# Nanobody edits against a CSD domain-containing protein

The target is a CSD domain-containing protein from Candidatus Aminicenantes bacterium.

Target sequence: MRGMVKFFNVKKGYGFIDREDKQGDIFFHVTDVLESRHLEQNDKVEFEMGEGKNGKKKAVRIRRVK

Starting nanobody, numbered sequentially along the chain: QVKLEESGGGSVQTGGSLRLTCAASGRTFSLYAMGWFRQAPGKEREFVSGILWDYDYTGYADSVKGRFTISRDNAKNTVDLQMNSLKPEDTAIYYCAAARRLSIRFKEEYFDYWGQGTQVTVSS

A model of the two together, with the target as the first chain:
């Protein structure tokens, strides 16, 4: 699945991705970003849907798309 | 289902303050966000402020930024809107709303549950 980093709090290590399918934003934590890649706002990314807390989804195996 | 109940509305003079509270009950674990919208007579409903349920992220309409503060208490399932430096143009019915989809822009179309509204009147 593809999306764009919409918000990234570097200090707390989390952000949100605007999903290409337009079914809402999705949370991510920096520990789920592959290869220690540095993400920035507006970076295009590819990711998988994973299970977050309370049955809510998060993005996992996140990588920047060139 | 989720039920939302607003309280704290009323009348104040220009420059005054009010604190609105929204209490959520029911299946609140499914909520991603809560927020406040308002509708003045003859105008369309507009976003005021929103807060994500599980993250430290808030949003404000430009017209209220710096004057209004949104906060939440997950243990009580409440969201508060502290409204300071009130102006006559803040006069409206204020609605609490809750969303089952995440949007950090707090898109109104994502809000599935709505309270009955509470009147806020700011006089000169």
């Amino acid at each position: 699945m593809r999306g764009m980093v919409k918000f990234f709090n570097v200090k707390k290590g989390y952000g949100f991705i605007d999903r290409e399918d337009k079914q809402g934003d999705i949370f991510f934590h920096v520990t789920d970003v592959l290869e220690s890649r540095h993400l920035e706002q507006n970076d295009k990314v590819e990711f998988e849907m994973g299970e977050g807390k309370n049955g809510k989804k998060k993005a996992v195996r996140i990588r920047r798309v060139k | 289902q989720v039920k939302l109940e607003e309280s704290g509305g009323g009348s104040v003079q220009t420059g005054g303050s009010l604190r609105l509270t929204c209490a959520a009950s029911g299946r609140t674990f499914s909520l991603y966000a809560m927020g406040w919208f308002r509708q003045a007579p003859g105008k369309e409903r507009e976003f005021v402020s929103g807060i994500l349920w599980d993250y430290d992220y808030t949003g404000y309409a430009d017209s209220v930024k710096g004057r209004f503060t949104i906060s939440r208490d997950n243990a009580k399932n409440t969201v508060d809107l502290q409204m300071n430096s009130l102006k006559p143009e803040d006069t409206a019915i204020y609605y609490c709303a809750a969303a089952r989809r995440l949007s950090i822009r707090f898109k109104e179309e994502y809000f599935d549950y709505w309270g009955q509204g509470t009147q806020v009147t700011v006089s000169s």

All structures and binding changes described here are computational predictions, not experimental observations.

## CDR2 and CDR3 at the target's aromatic face

The first mutant of the starting design, the initial parent, is L52Y/Y55W/Y110Q. In CDR2, L52 lies against target F16 and Y55 against target F16 and F27, while Y110 in CDR3 rests on target G24 and hydrogen-bonds to its backbone. Predicted affinity is far lower, and no reliable complex is modelled. Two larger side chains may crowd the target's phenylalanines, although the three edits cannot be separated.

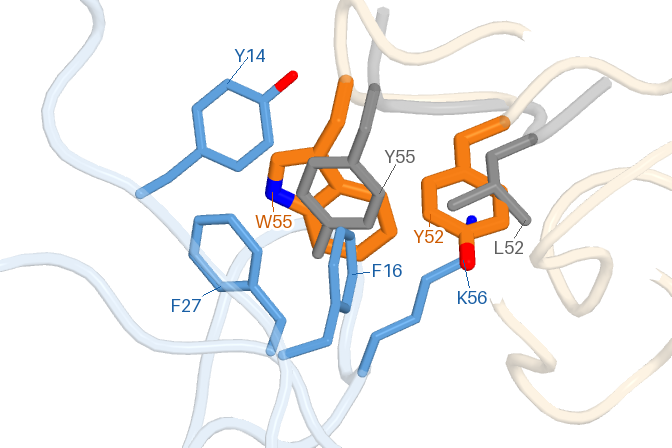
Binder edits Y55W and L52Y near target Y14, F16, F27 and K56, with old side chains gray, new ones orange and target residues blue. Each close-up shows one of several predicted models, with close polar atoms joined by dashes; the text goes by what most predictions agree on, which may be fewer bonds.

Y55L/L102R changes the same tyrosine along with CDR3 residue L102, which touches target F16 and D25 and forms a backbone-to-backbone hydrogen bond with D25. This mutant has much lower predicted affinity and an uncertain binding mode. Arginine could in principle pair with the aspartate, but it puts charge beside a phenylalanine, and leucine at 55 gives up an aromatic ring.

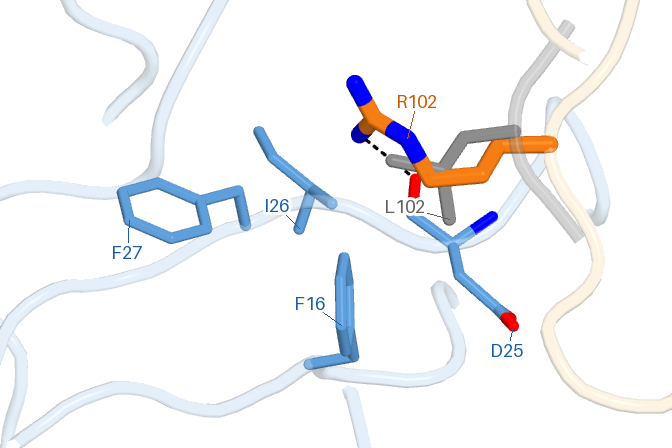
Binder edit L102R with target F16, D25, I26 and F27.

L52Q/Y57L replaces two CDR2 residues that contact target F16 and F7, respectively. Predicted affinity is lower, and the nanobody cannot be placed with confidence. A polar amide at 52 and the loss of a ring at 57 could each be a poorer match for these nonpolar strand residues.

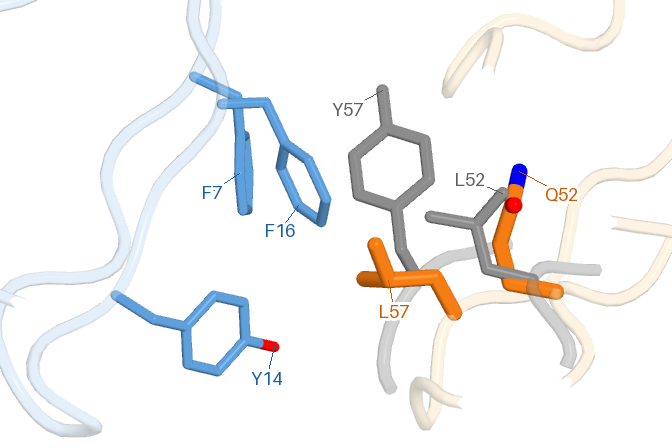
Binder edits Y57L and L52Q with target F7, Y14 and F16.

## Around target K56 and the G24 loop

Y32W enlarges a CDR1 residue that leans on target K56. Predicted affinity is about the same. The tryptophan keeps that contact and reaches target F27. Binder L102 gains target I26 and F27, while binder Y55 trades target F16 for Y14. The packing seems to be redistributed without net benefit, and the parent is kept.

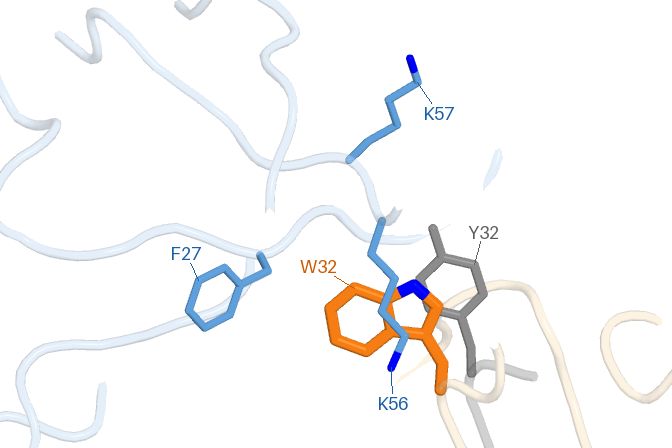
Binder edit Y32W with target F27, K56 and K57.

In CDR3, S103Y replaces a serine that only grazes target D25. There is little change in predicted affinity. The new ring settles on target G24 and binder R105 moves against target K6, but binder Y110 loses its packing with G24. One tyrosine may simply substitute for another, and the edit is not retained.

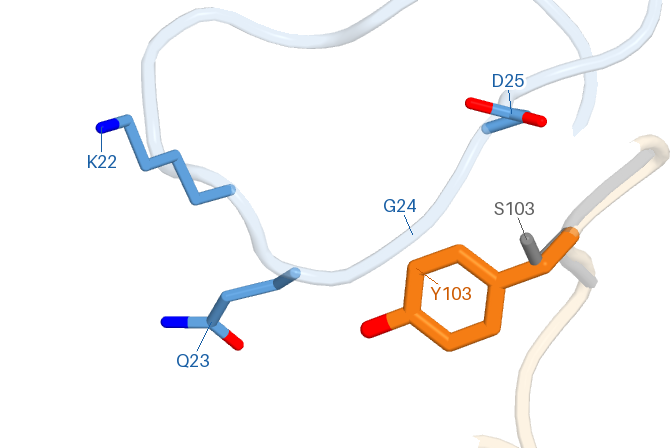
Binder edit S103Y with target K22, Q23, G24 and D25.

D54E/I104V/Y110W alters three of the binder's contacts. D54 forms a salt bridge with target K56, I104 touches target K6 and F16 and makes a backbone hydrogen bond with target D25, and Y110 lies on target G24. The mutant's predicted affinity is far lower, with no dependable structure. A longer acid might misalign the salt bridge and valine might underfill its site, but neither effect is isolated from the tryptophan.

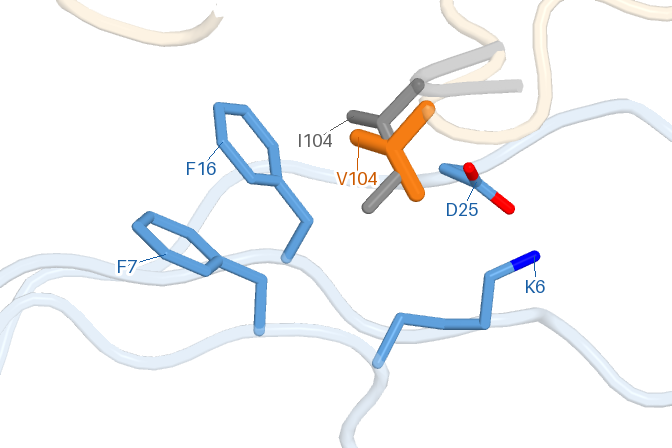
Binder edit I104V with target K6, F7, F16 and D25.

Y55F/S103L/Y110A removes the hydroxyl from the ring on target F16 and F27, makes the serine near target D25 hydrophobic, and truncates the tyrosine on target G24. Lower predicted affinity results. The modelled complex is too uncertain to show which edit matters.

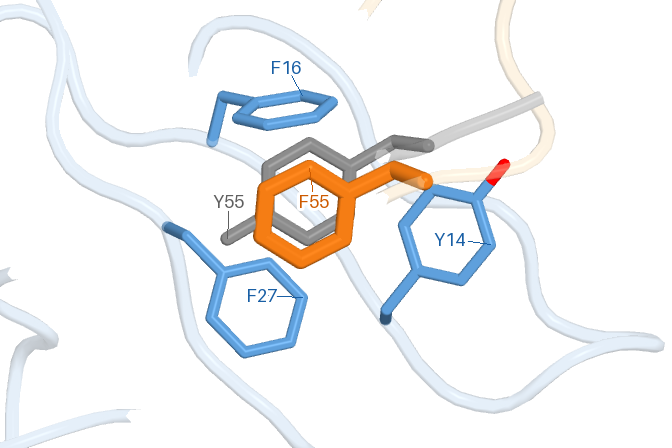
Binder edit Y55F with target Y14, F16 and F27.

F29S/L31I changes two CDR1 residues near target K56: F29 brushes it, and L31 hydrogen-bonds to it through the backbone. Predicted affinity is higher, and this mutant becomes the parent. Both contacts stay as they were, so they do not explain the gain. An effect on the loop's own shape is possible.

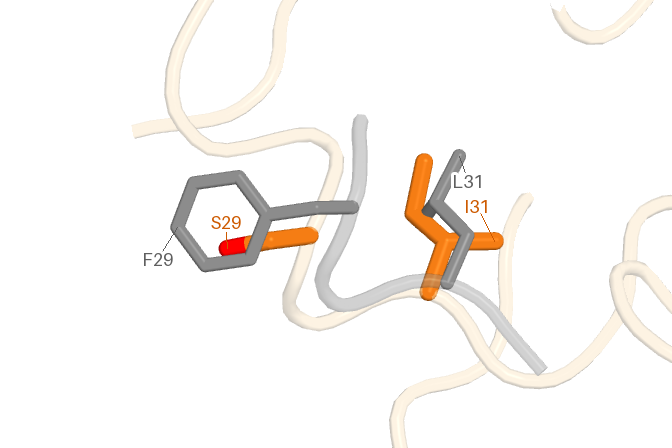
Binder edits L31I and F29S, with no target residue close enough to be drawn.

D56E lengthens a CDR2 acid that, in the new parent, has only marginal contact with target Y14. Predicted affinity is essentially unchanged. E56 makes a backbone hydrogen bond with Y14, an interaction that needs no particular side chain and that aspartate also made in the starting design. D56 stays.

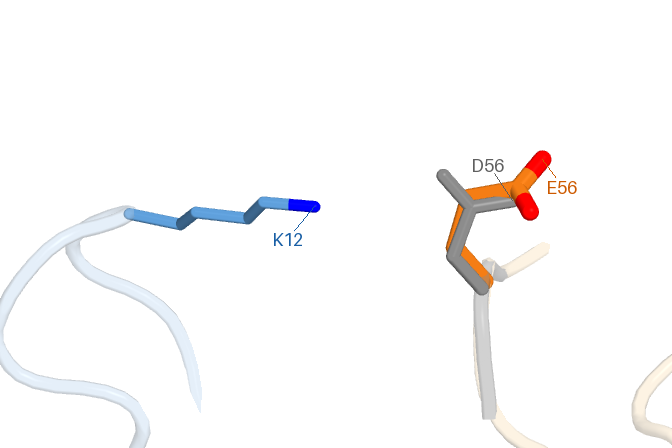
Binder edit D56E with target K12.

Y32F/D54T edits two neighbors of target K56. Binder Y32 packs against the lysine, while binder D54 forms the salt bridge and also hydrogen-bonds to target N54. Predicted affinity is much lower, and no convincing complex emerges. Loss of the negative charge is a plausible cause, though the tyrosine hydroxyl is lost with it.

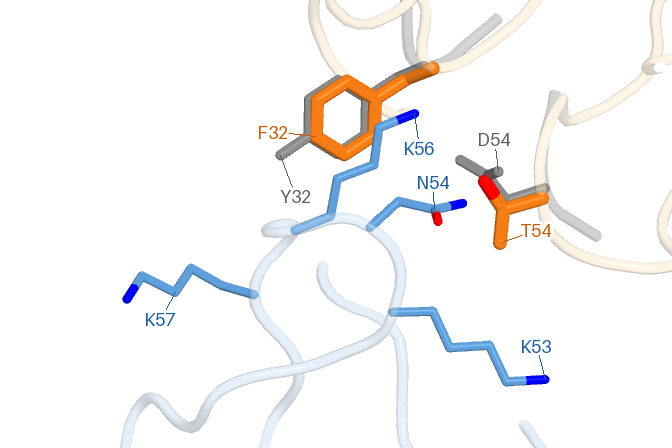
Binder edits D54T and Y32F with target K53, N54, K56 and K57.

Y32S on its own removes the ring beside target K56. The predicted affinity matches the parent's fairly closely. Serine hardly reaches the lysine, which suggests that a ring is not essential here. The parent is kept.

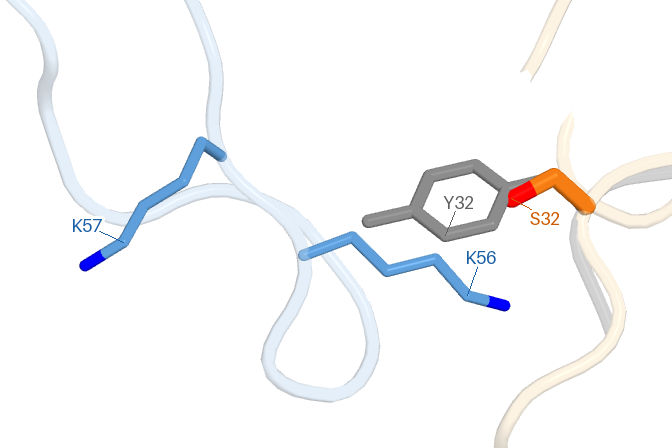
Binder edit Y32S with target K56 and K57.

## Target F7 and the flanking loops

Y57F/S103H/D112S combines edits in CDR2 and CDR3. Binder Y57 sits on target F7, S103 skims target D25, and D112 has no persistent target contact. This mutant has higher predicted affinity and is carried forward as the parent. F57 now touches both target F7 and F16, while H103 lies loosely by target G24 and D25. Binder R101 gains a hydrogen bond to target Q23, the repulsive approach of binder R105 to target K6 eases, and binder Y110 lets go of target K22 and G24. Losing the hydroxyl may let the ring at 57 fit the nonpolar patch better, but the gain belongs to the three edits together.

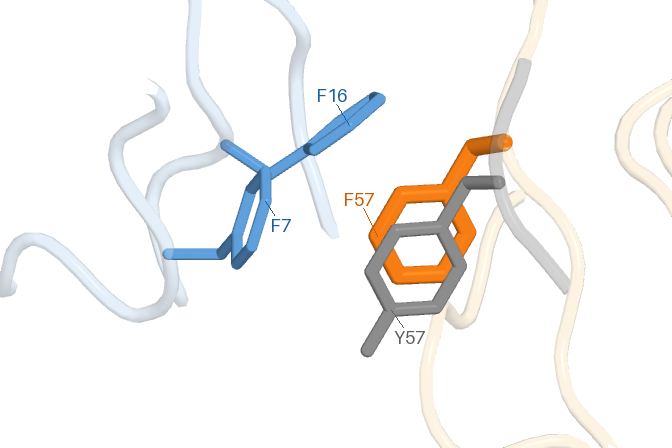
Binder edit Y57F with target F7 and F16.

D54S/H103Y replaces the acid bonded to target N54 and K56 and the histidine near target G24 and D25. Predicted affinity is far lower. S54 makes neither the hydrogen bond nor the salt bridge, and binder I31 also loses its backbone bond to K56. Y103 packs against G24 and binder D56 pairs with target K12, but binder R105 again comes close to the like charge of target K6. Because tyrosine at 103 was neutral in an earlier parent, the missing aspartate is the likelier cause.

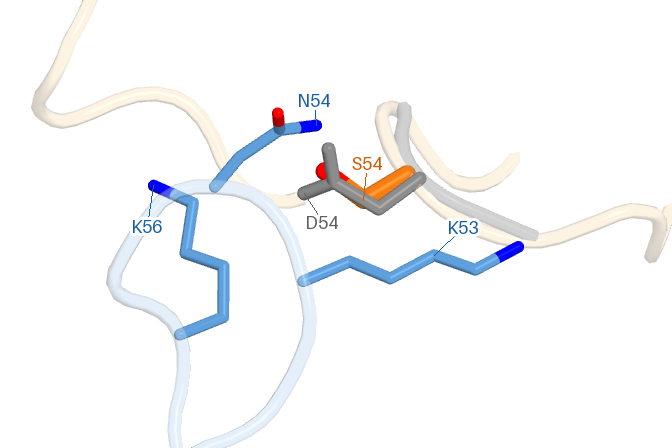
Binder edit D54S with target K53, N54 and K56.

I31L/F57Y/H103S restores three starting residues. In the parent, I31 bonds to target K56 through its backbone, F57 spans target F7 and F16, and H103 is at the edge of target G24 and D25. The reversion has lower predicted affinity. L31 keeps the backbone bond and S103 stays marginal, but Y57 touches only F7. New contacts from binder D56, L102 and Y110 to target K12, I26 and G24, respectively, do not compensate. This fits a benefit from phenylalanine at 57 without isolating it.

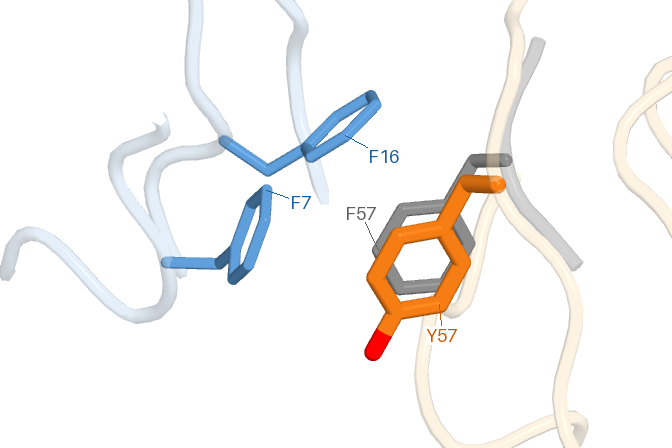
Binder edit F57Y with target F7 and F16.

## CDR side chains near the target's lysines

Y110D puts an acid at a CDR3 position that no longer holds a steady contact with the target. Predicted affinity barely moves. The aspartate finds no partner either, so the side chain appears unimportant in this parent, and the edit is dropped.

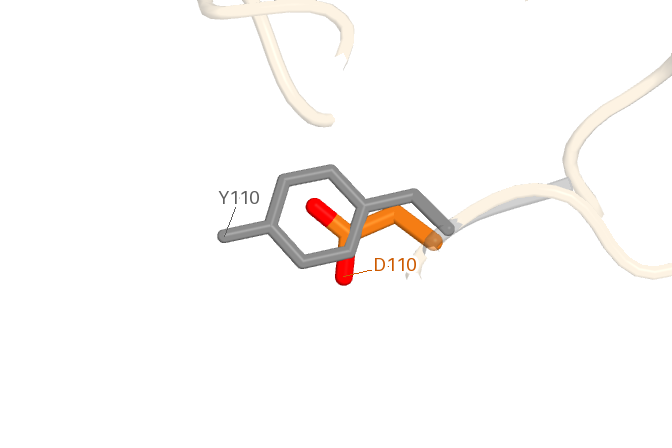
Binder edit Y110D, with no target residue close enough to be drawn.

Y32T places a small, branched residue where the binder's tyrosine meets target K56. Predicted affinity is lower, although threonine still packs against the lysine. The contacts offer no explanation, and size alone is unlikely to be the reason, since serine and tryptophan were both tolerated in earlier parents. Branching next to the backbone may disturb CDR1.

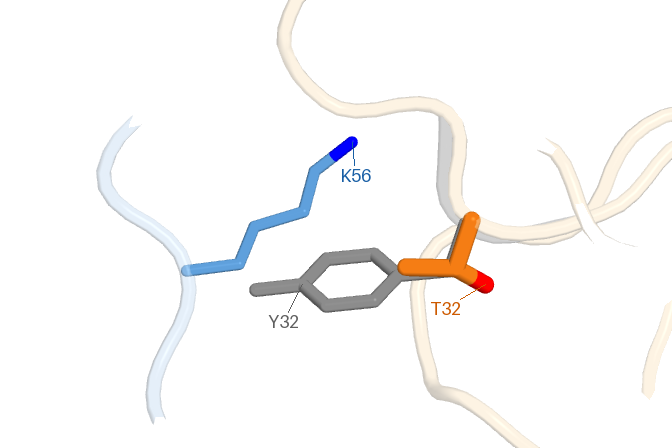
Binder edit Y32T with target K56.

R105D reverses the charge of a CDR3 residue lying against target K6. Predicted affinity is higher, and the mutant becomes the parent. D105 forms a salt bridge with K6. As this is a single edit, the gain can reasonably be attributed to replacing neighboring positive charges with an attractive pair.

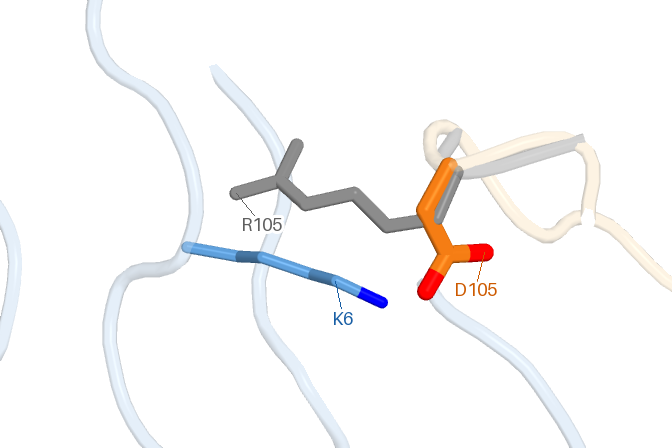
Binder edit R105D with target K6.

## The packing around target F16 and F27

Y32W/Y55G/I104M changes the binder's tyrosine on target K56, its tyrosine on target F16 and F27, and its isoleucine, which now contacts target K6, F7 and F16 and keeps the backbone bond with D25. Predicted affinity is far lower, and the binding mode is unresolved. Y32W alone was neutral earlier, so suspicion falls on the other two edits. Glycine removes an entire ring, and flexible methionine may fit less snugly than isoleucine.

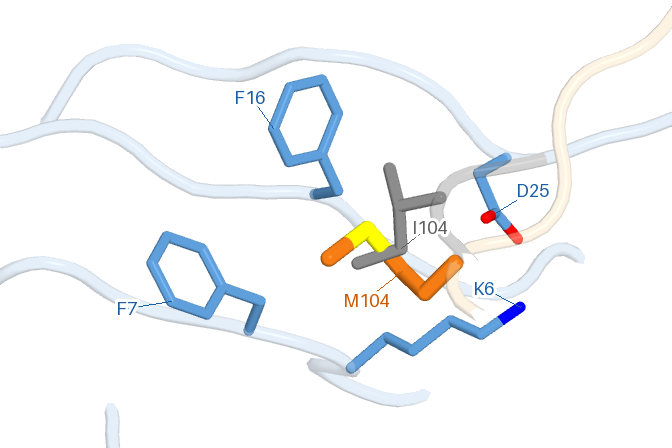
Binder edit I104M, laid onto the parent's pose, with target K6, F7, F16 and D25.

L52I moves the branch point of the CDR2 side chain that touches target F16. The predicted affinity of this mutant is lower. I52 has no stable target contact, and binder H103 loses the packing against target G24 that it has in this parent. The two isomers are similarly hydrophobic, so shape probably matters here. L52 is retained.

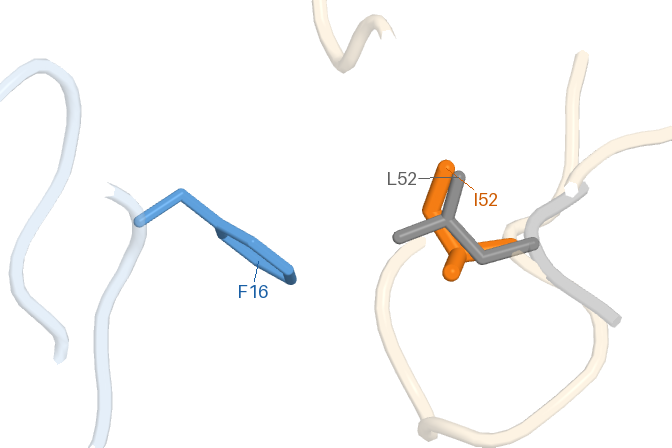
Binder edit L52I with target F16.

## The resulting interface

The best design carries F29S/L31I/Y57F/S103H/R105D/D112S. Its predicted affinity is far higher than that of the starting nanobody, and its interface is modelled with confidence.

Final sequence: QVKLEESGGGSVQTGGSLRLTCAASGRTSSIYAMGWFRQAPGKEREFVSGILWDYDFTGYADSVKGRFTISRDNAKNTVDLQMNSLKPEDTAIYYCAAARRLHIDFKEEYFSYWGQGTQVTVSS

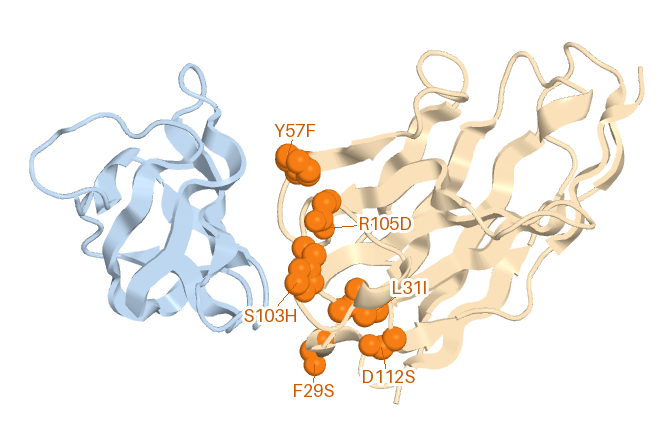
The whole final complex, with the target pale blue, the binder pale orange and the side chains that differ from the start as orange spheres.

The predictions favor a binder that covers target F7, F16 and F27 with closely fitting hydrophobic and aromatic side chains. Here these are L52, Y55, F57, L102 and I104, with the last two also making backbone hydrogen bonds to target D25. Only the preference for leucine at 52 rests on a single edit; the others are inferred from contacts and combined mutants.

Around this patch, the predictions favor acids that meet specific lysines: binder D54 for target K56, with further bonds to K53 and N54, and binder D105 for target K6. Binder I31 and Y32 also engage K56, while R101 and H103 meet target Q23 and G24. Binder positions 56 and 110 appear more tolerant, and position 32 accepts serine or tryptophan better than threonine.

The changes to avoid, on these predictions, are a positive charge facing target K6, replacement of binder D54, and polar or differently shaped residues in the hydrophobic patch. Extra contacts at the margins do not by themselves raise predicted affinity.